Researcher: Which surface of the target does the binder cover? The target is an F5/8 type C domain-containing protein from Terriglobia, and the binder is a nanobody.

Target: MAPLFLLPESVVRSNGASAASEVESGWRSAQLTLGITEIVEQESLDLVLEGSTDGTTWLHPPLAAFPQKFYAGTTALLFELPPDPPVRFLRVRWAVNRWGRGSLEPRFGIYVVLEPIA

Starting nanobody: QVQLVESGGGLVQPGGSLRLSCAASGFTSGGYSVAWFRQAPGKEREGVSWLPSDGGTTTYVDSVKDRFTISRHNANNTVYLQMNMLKPEDTAIYYCAARTQPGVSKDEEQWFYWGQGTQVTVSS

A model of the two together, with the target as the first chain:
């Protein structure tokens, strides 16, 4: 299957979320890849995958959560969709954590790719 | 199931002390990060103190630094917030929050498990 970019490579400077992506049915397990292409010192990133049945109300808890990140690099995780409710939309949501007063312009260059496992 | 239950709130005079407890169940001991948040009347909820799961440095919001201490007692899977030299502005509902990822975040939406809160009132 071709990779689906839940978030095309972007620079993020604050908390945010991707647009919702409608996903095909017929898979239950997938690989989620977070690529961090650049960072600013003394900052951390938390990124989670959220699911929705309707594209507007997002389920709790998230479907997957990456370990907190401080470095450039690539991390992958595996997750499964819940059997119920049926997830039809995915997005990623993140926080850029600022501790202390070292950086005036925190930033992370990131992308997120979904690859269903057939 | 995962559950967090706060206790130890109450009415106290300015300058007094309270110890809040957060009893955690359904978590592996030491396998979760914890934070205390508080919400004063008419204000947005704010972070107070953060305790990472990996034994990293505890962190405090500036207004409580040197007065509040967060700690964990792994034997009973309980986290404490010792609050000393309490001021009227510390009056709030205090919430315990947890997450299973290592590390901490100031963003409350990065905390996925929450207690129901315990009231702290500092008044003469």

Modeller: The site spans strands and neighbouring loops, mixing polar and nonpolar residues, though the starting nanobody cannot be placed reliably. Every gain, loss or tie described here, like every structure, is computed rather than measured. Numbering runs sequentially along each chain, without an antibody scheme.

Researcher: What does V to I at position 104, in the binder's CDR3 loop, do?

Modeller: The mutant is inferior to the start by the score. Neither has a dependable pose, so contacts cannot explain why.

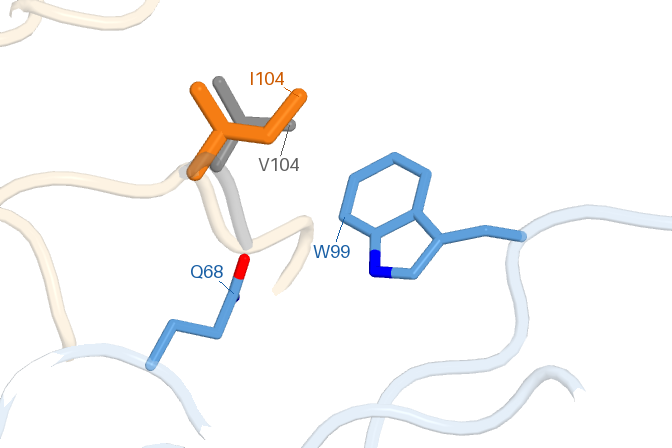
V to I at position 104, with the old side chain gray, the new one orange, and target Q68 and W99 blue. Only one of the repeated predictions is pictured each time, with dashes for its possible hydrogen bonds; the discussion ignores those that don't recur across predictions.

Researcher: What about Q to D at position 101, V to Y at 104 and S to P at 105?

Modeller: The calculation disfavors this CDR3 combination, which also lacks a reliable placement.

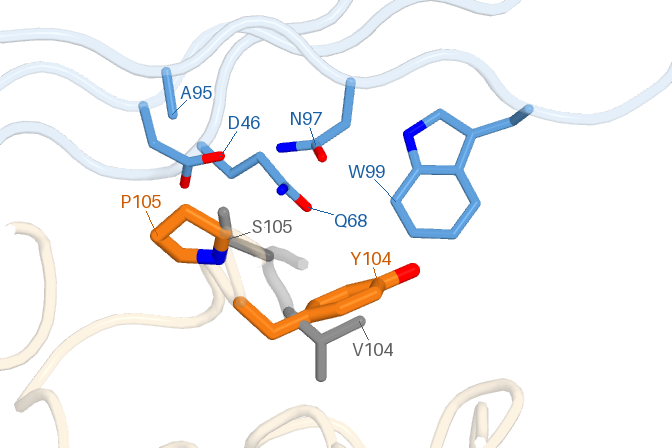
V to Y at position 104 and S to P at 105, with target D46, Q68 and W99.

Researcher: And R to K at position 99, S to A at 105 and D to F at 107, all in CDR3?

Modeller: This is a poorer predicted binder than the start, again without trustworthy contacts to interpret.

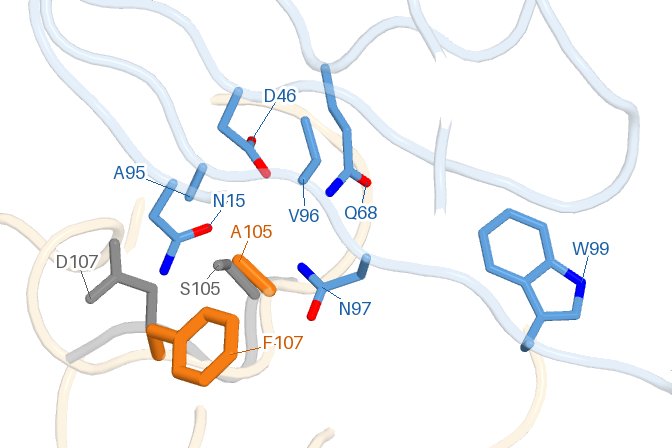
S to A at position 105 and D to F at 107, with target N15, D46 and N97.

Researcher: Suppose T to K at position 59, in CDR2, accompanies S to V at 105 and F to Y at 112, in CDR3?

Modeller: Predicted affinity decreases. The pose remains uncertain, and the start is still the running best.

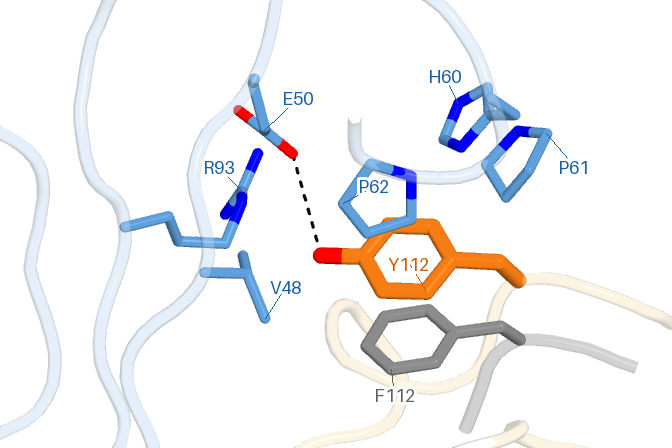
F to Y at position 112, with target V48, H60 and P62.

Researcher: How about G to S at position 103, K to R at 106 and Q to F at 110?

Modeller: The modelled interface improves greatly, and a credible pose appears. Binder F110 lies against target strand residues D46, V48, R93, W94 and A95, R106 rests on target W99, and S103 grazes target D46 and Q68. Burying an aromatic ring may help settle CDR3, but no mutation can be credited separately. All three enter the running best.

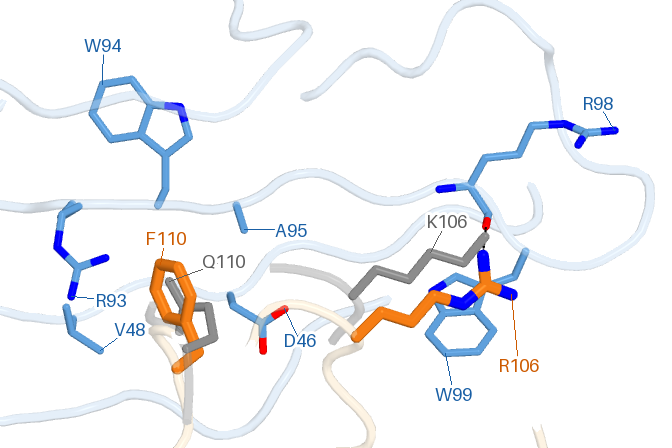
Q to F at position 110 and K to R at 106, with target V48, W94 and W99.

Researcher: From there, what follows from P to I at position 102, S to G at 103 and F to P at 110?

Modeller: Predicted affinity decreases sharply, and the pose becomes unreliable. In the running best, P102 touches target P67 and shares a backbone hydrogen bond with target Q68. Losing that proline and adding glycine could loosen the loop, while P110 probably cannot cover the phenylalanine's patch.

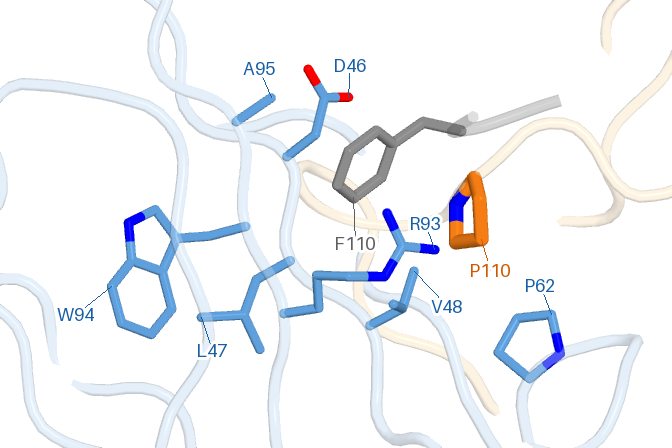
F to P at position 110, overlaid on the earlier pose, with target D46, V48 and W94.

Researcher: What does V to I at position 104 do in this background?

Modeller: It gives a better predicted binder, the new running best. The residue keeps its backbone hydrogen bond to target Q68 while its packing shifts from target W99 to F70; binder R106 also leaves W99. The same mutation is disfavored in the starting design, suggesting that the extra carbon helps only once the loop is positioned.

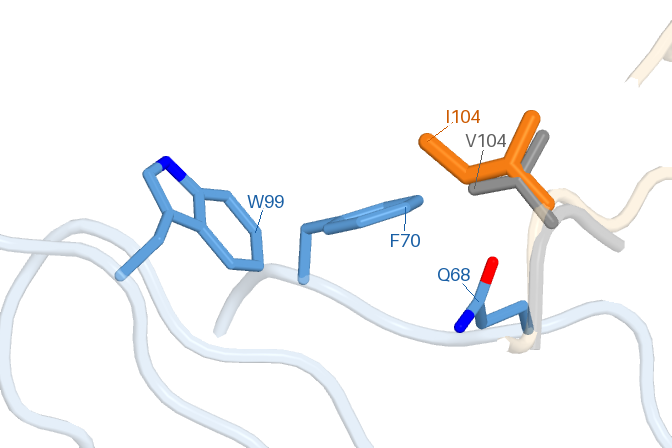
V to I at position 104, with target Q68, F70 and W99.

Researcher: And P to N at position 102?

Modeller: Predicted affinity is essentially unchanged. N102 keeps the backbone bond with target Q68 but gives up target P67, while binder R106 regains target W99. These changes may cancel, and the running best keeps proline.

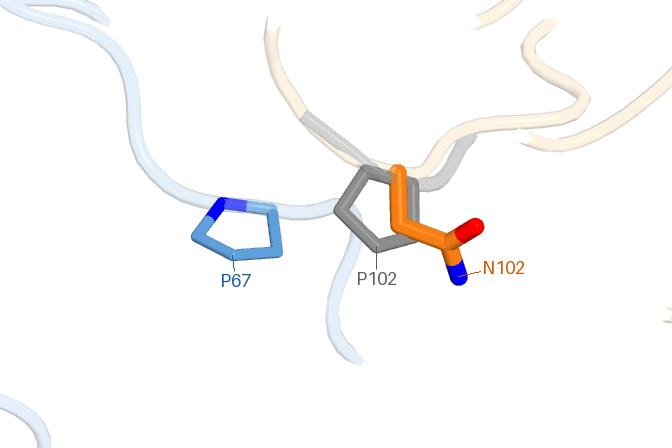
P to N at position 102, with target P67.

Researcher: What happens with S to D at position 103?

Modeller: The calculation strongly disfavors it, leaving no convincing pose. The serine sits at the edge of target D46 and Q68, so a carboxylate there plausibly repels D46.

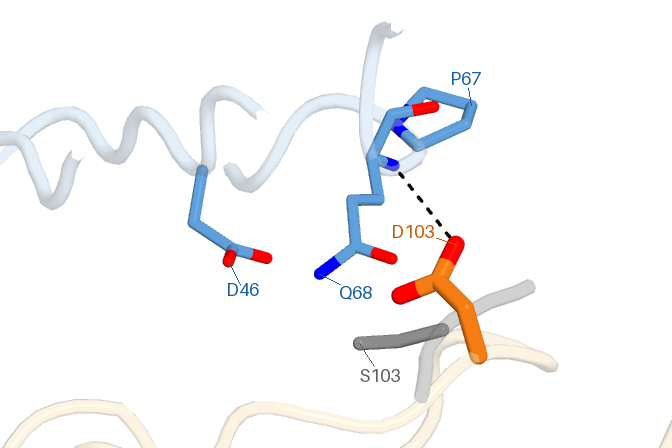
S to D at position 103, with target D46, P67 and Q68.

Researcher: How does Q to V at position 101 fare with S to M at 103?

Modeller: That mutant is far inferior by the score and cannot be placed reliably. Binder Q101 lies against target A65 and F66. Valine may fall short of them, or methionine may crowd the space near target D46.

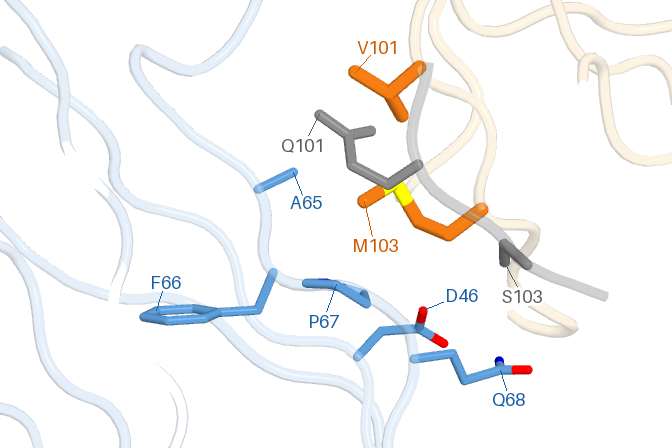
Q to V at position 101 and S to M at 103, with target D46, A65 and F66.

Researcher: And G to S at position 31, in CDR1, with Q to F at 101 and P to L at 102?

Modeller: The modelled interface deteriorates severely, losing its defined pose. Binder G31 has no consistent target contact, so suspicion falls on the bulkier residues beside target A65, F66 and P67, though nothing isolates them.

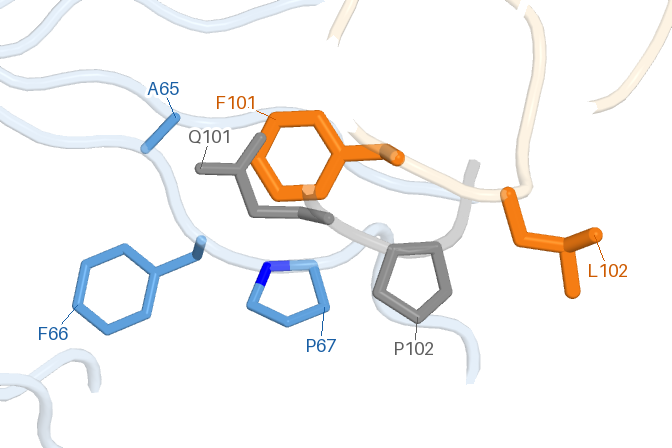
Q to F at position 101 and P to L at 102, with target A65, F66 and P67.

Researcher: What of S to P at position 105 and F to R at 110?

Modeller: It is a much poorer predicted binder, with uncertain placement. Binder S105 hydrogen-bonds to target D46 and, through its backbone, to target Q68. Proline lacks both the hydroxyl and the backbone NH, and arginine might be unwelcome near target R93.

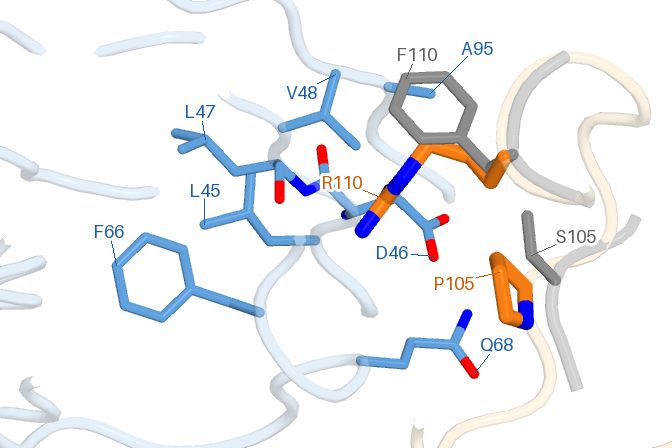
S to P at position 105 and F to R at 110, overlaid on the earlier pose, with target D46, V48 and Q68.

Researcher: Then F to Y at position 110 with F to S at 112?

Modeller: Predicted affinity decreases steeply, and no reliable pose remains. Binder F112 covers target V48, P62 and A65, with a backbone hydrogen bond to target H60. Serine probably leaves that nonpolar patch bare, although the new hydroxyl at 110 could also matter.

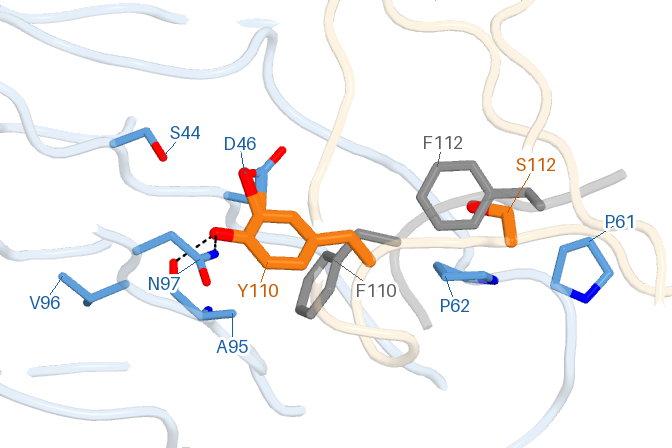
F to Y at position 110 and F to S at 112, with target D46, P62 and A95.

Researcher: What about Q to M at position 101 and F to E at 112?

Modeller: The pair is heavily disfavored by the calculation, and its pose is unresolved. Burying glutamate on the same nonpolar patch should be costly, but methionine's share is unknown.

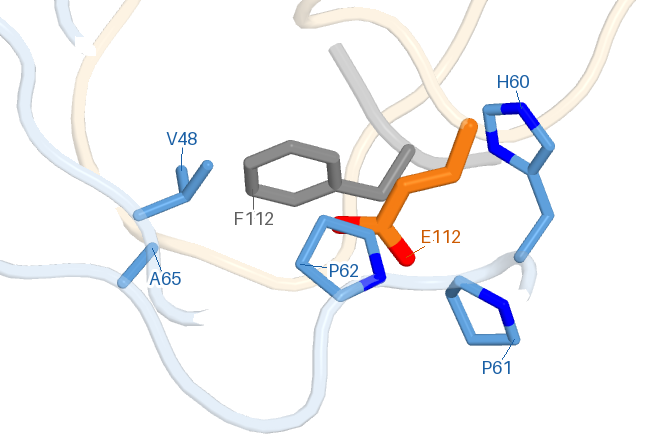
F to E at position 112, with target V48, P62 and A65.

Researcher: And P to Y at position 102 with F to Q at 110?

Modeller: This mutant is superior by the score and becomes the running best. Y102 keeps the backbone bond with target Q68 and leans on target Q68 and F70 instead of P67. Q110, the starting residue again, covers less than phenylalanine but still meets target D46 and A95, adding a hydrogen bond to the D46 backbone.

Elsewhere, binder S103 gains a hydrogen bond to target D46, I104 reaches target W99, S105 trades its bonds with target D46 and Q68 for target N97, and Q101 leaves target A65. The benefit may come from this wider rearrangement, and neither mutation is isolated.

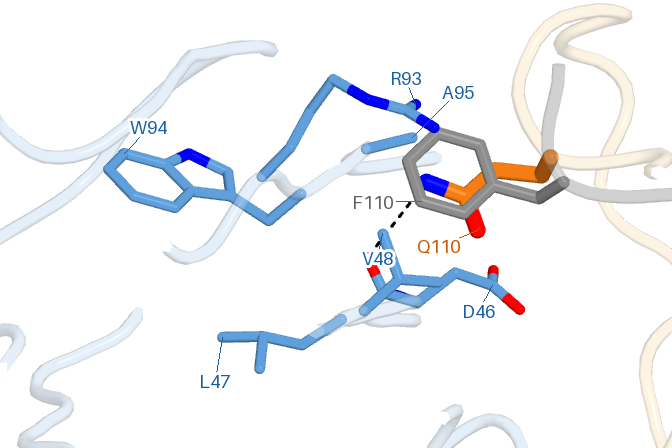
F to Q at position 110, with target D46, V48 and A95.

Researcher: What does S to N at position 103 do now?

Modeller: The modelled interface deteriorates. N103 still hydrogen-bonds to target D46 and adds contact with target Q68. However, binder R99 loses its salt bridge with D46, Q110 its bond to the D46 backbone, and R106 its backbone bond to target N97. The larger side chain seems to disturb its neighbours, and serine stays.

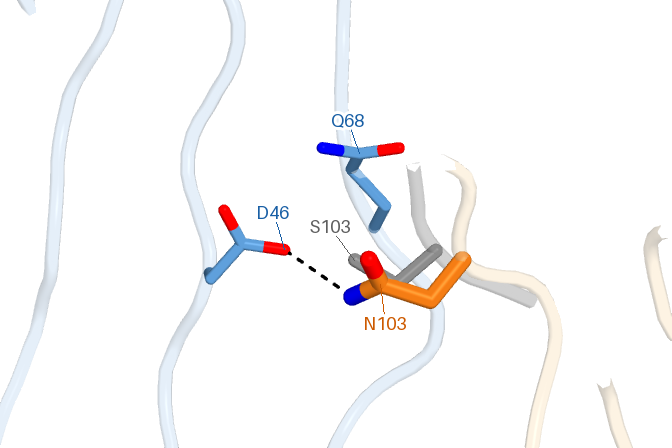
S to N at position 103, with target D46 and Q68.

Researcher: How about S to N at position 105, D to V at 107 and Q to R at 110?

Modeller: Predicted affinity decreases greatly, with no dependable placement. Binder D107 hydrogen-bonds to target N15 and N97 and touches A95, and valine's side chain cannot make such bonds. The other mutations may disrupt the bonds from S105 to target N97 and from Q110 to target D46.

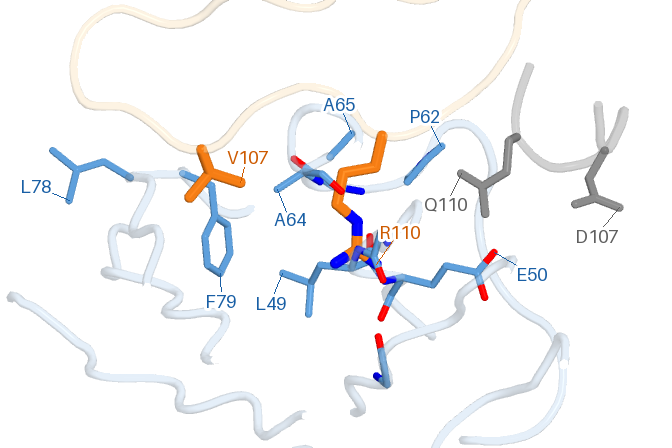
D to V at position 107 and Q to R at 110, overlaid on the earlier pose, with target V48, E50 and P62.

Researcher: And Q to L at position 101, S to V at 105 and F to Y at 112?

Modeller: It is a far poorer predicted binder, and its pose is doubtful. Leucine may fit target F66 and P67 less well than Q101, valine removes the hydroxyl near target N97, and tyrosine brings one to the nonpolar patch beneath F112. Their effects cannot be separated.

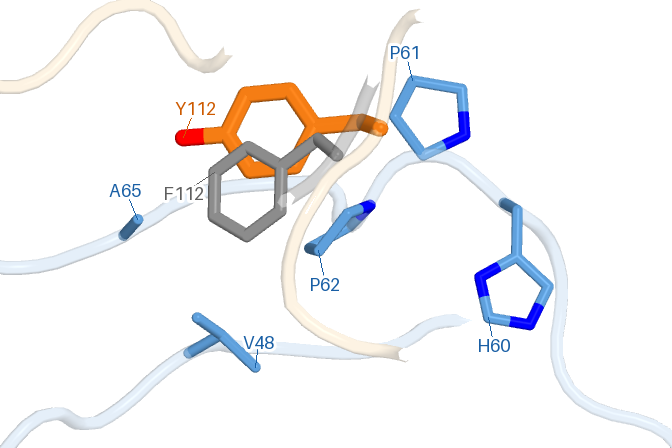
F to Y at position 112, with target V48, P62 and A65.

Researcher: Which design is best overall?

Modeller: The one carrying P to Y at position 102, G to S at 103, V to I at 104 and K to R at 106. It is far superior to the start by the score, with a confidently modelled interface.

Its sequence: QVQLVESGGGLVQPGGSLRLSCAASGFTSGGYSVAWFRQAPGKEREGVSWLPSDGGTTTYVDSVKDRFTISRHNANNTVYLQMNMLKPEDTAIYYCAARTQYSISRDEEQWFYWGQGTQVTVSS

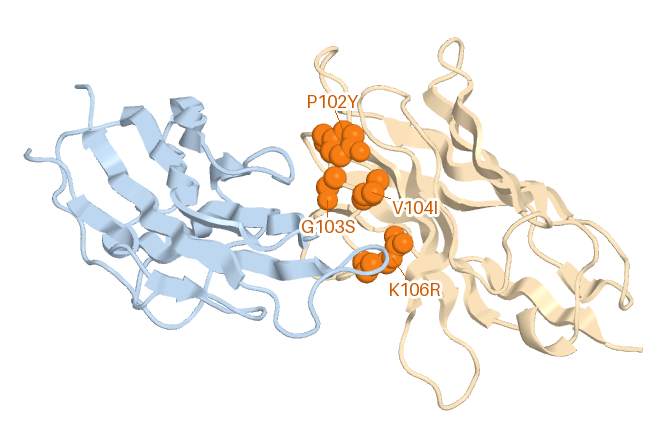
The whole final complex, with the target pale blue, the binder pale orange and side chains that differ from the start as orange spheres.

Researcher: So what does this target want from a binder?

Modeller: The predictions favor a CDR3 that combines polar bonds with nonpolar packing. Target D46 takes a salt bridge from binder R99 and hydrogen bonds from S103 and Q110, while target N97 bonds with binder S105, D107 and the R106 backbone. Aromatic Y102, aliphatic I104 and the long R106 side chain cover target Q68, F70 and W99. Binder Q101 lies along target F66 and P67, and the F112 ring covers target V48, P62 and A65.

The clearest preference is for small, neutral serine at 103 over aspartate or asparagine. The predictions also argue against arginine or proline at 110, and against replacing Q101, S105, D107 or F112, although those warnings rest on combined mutations.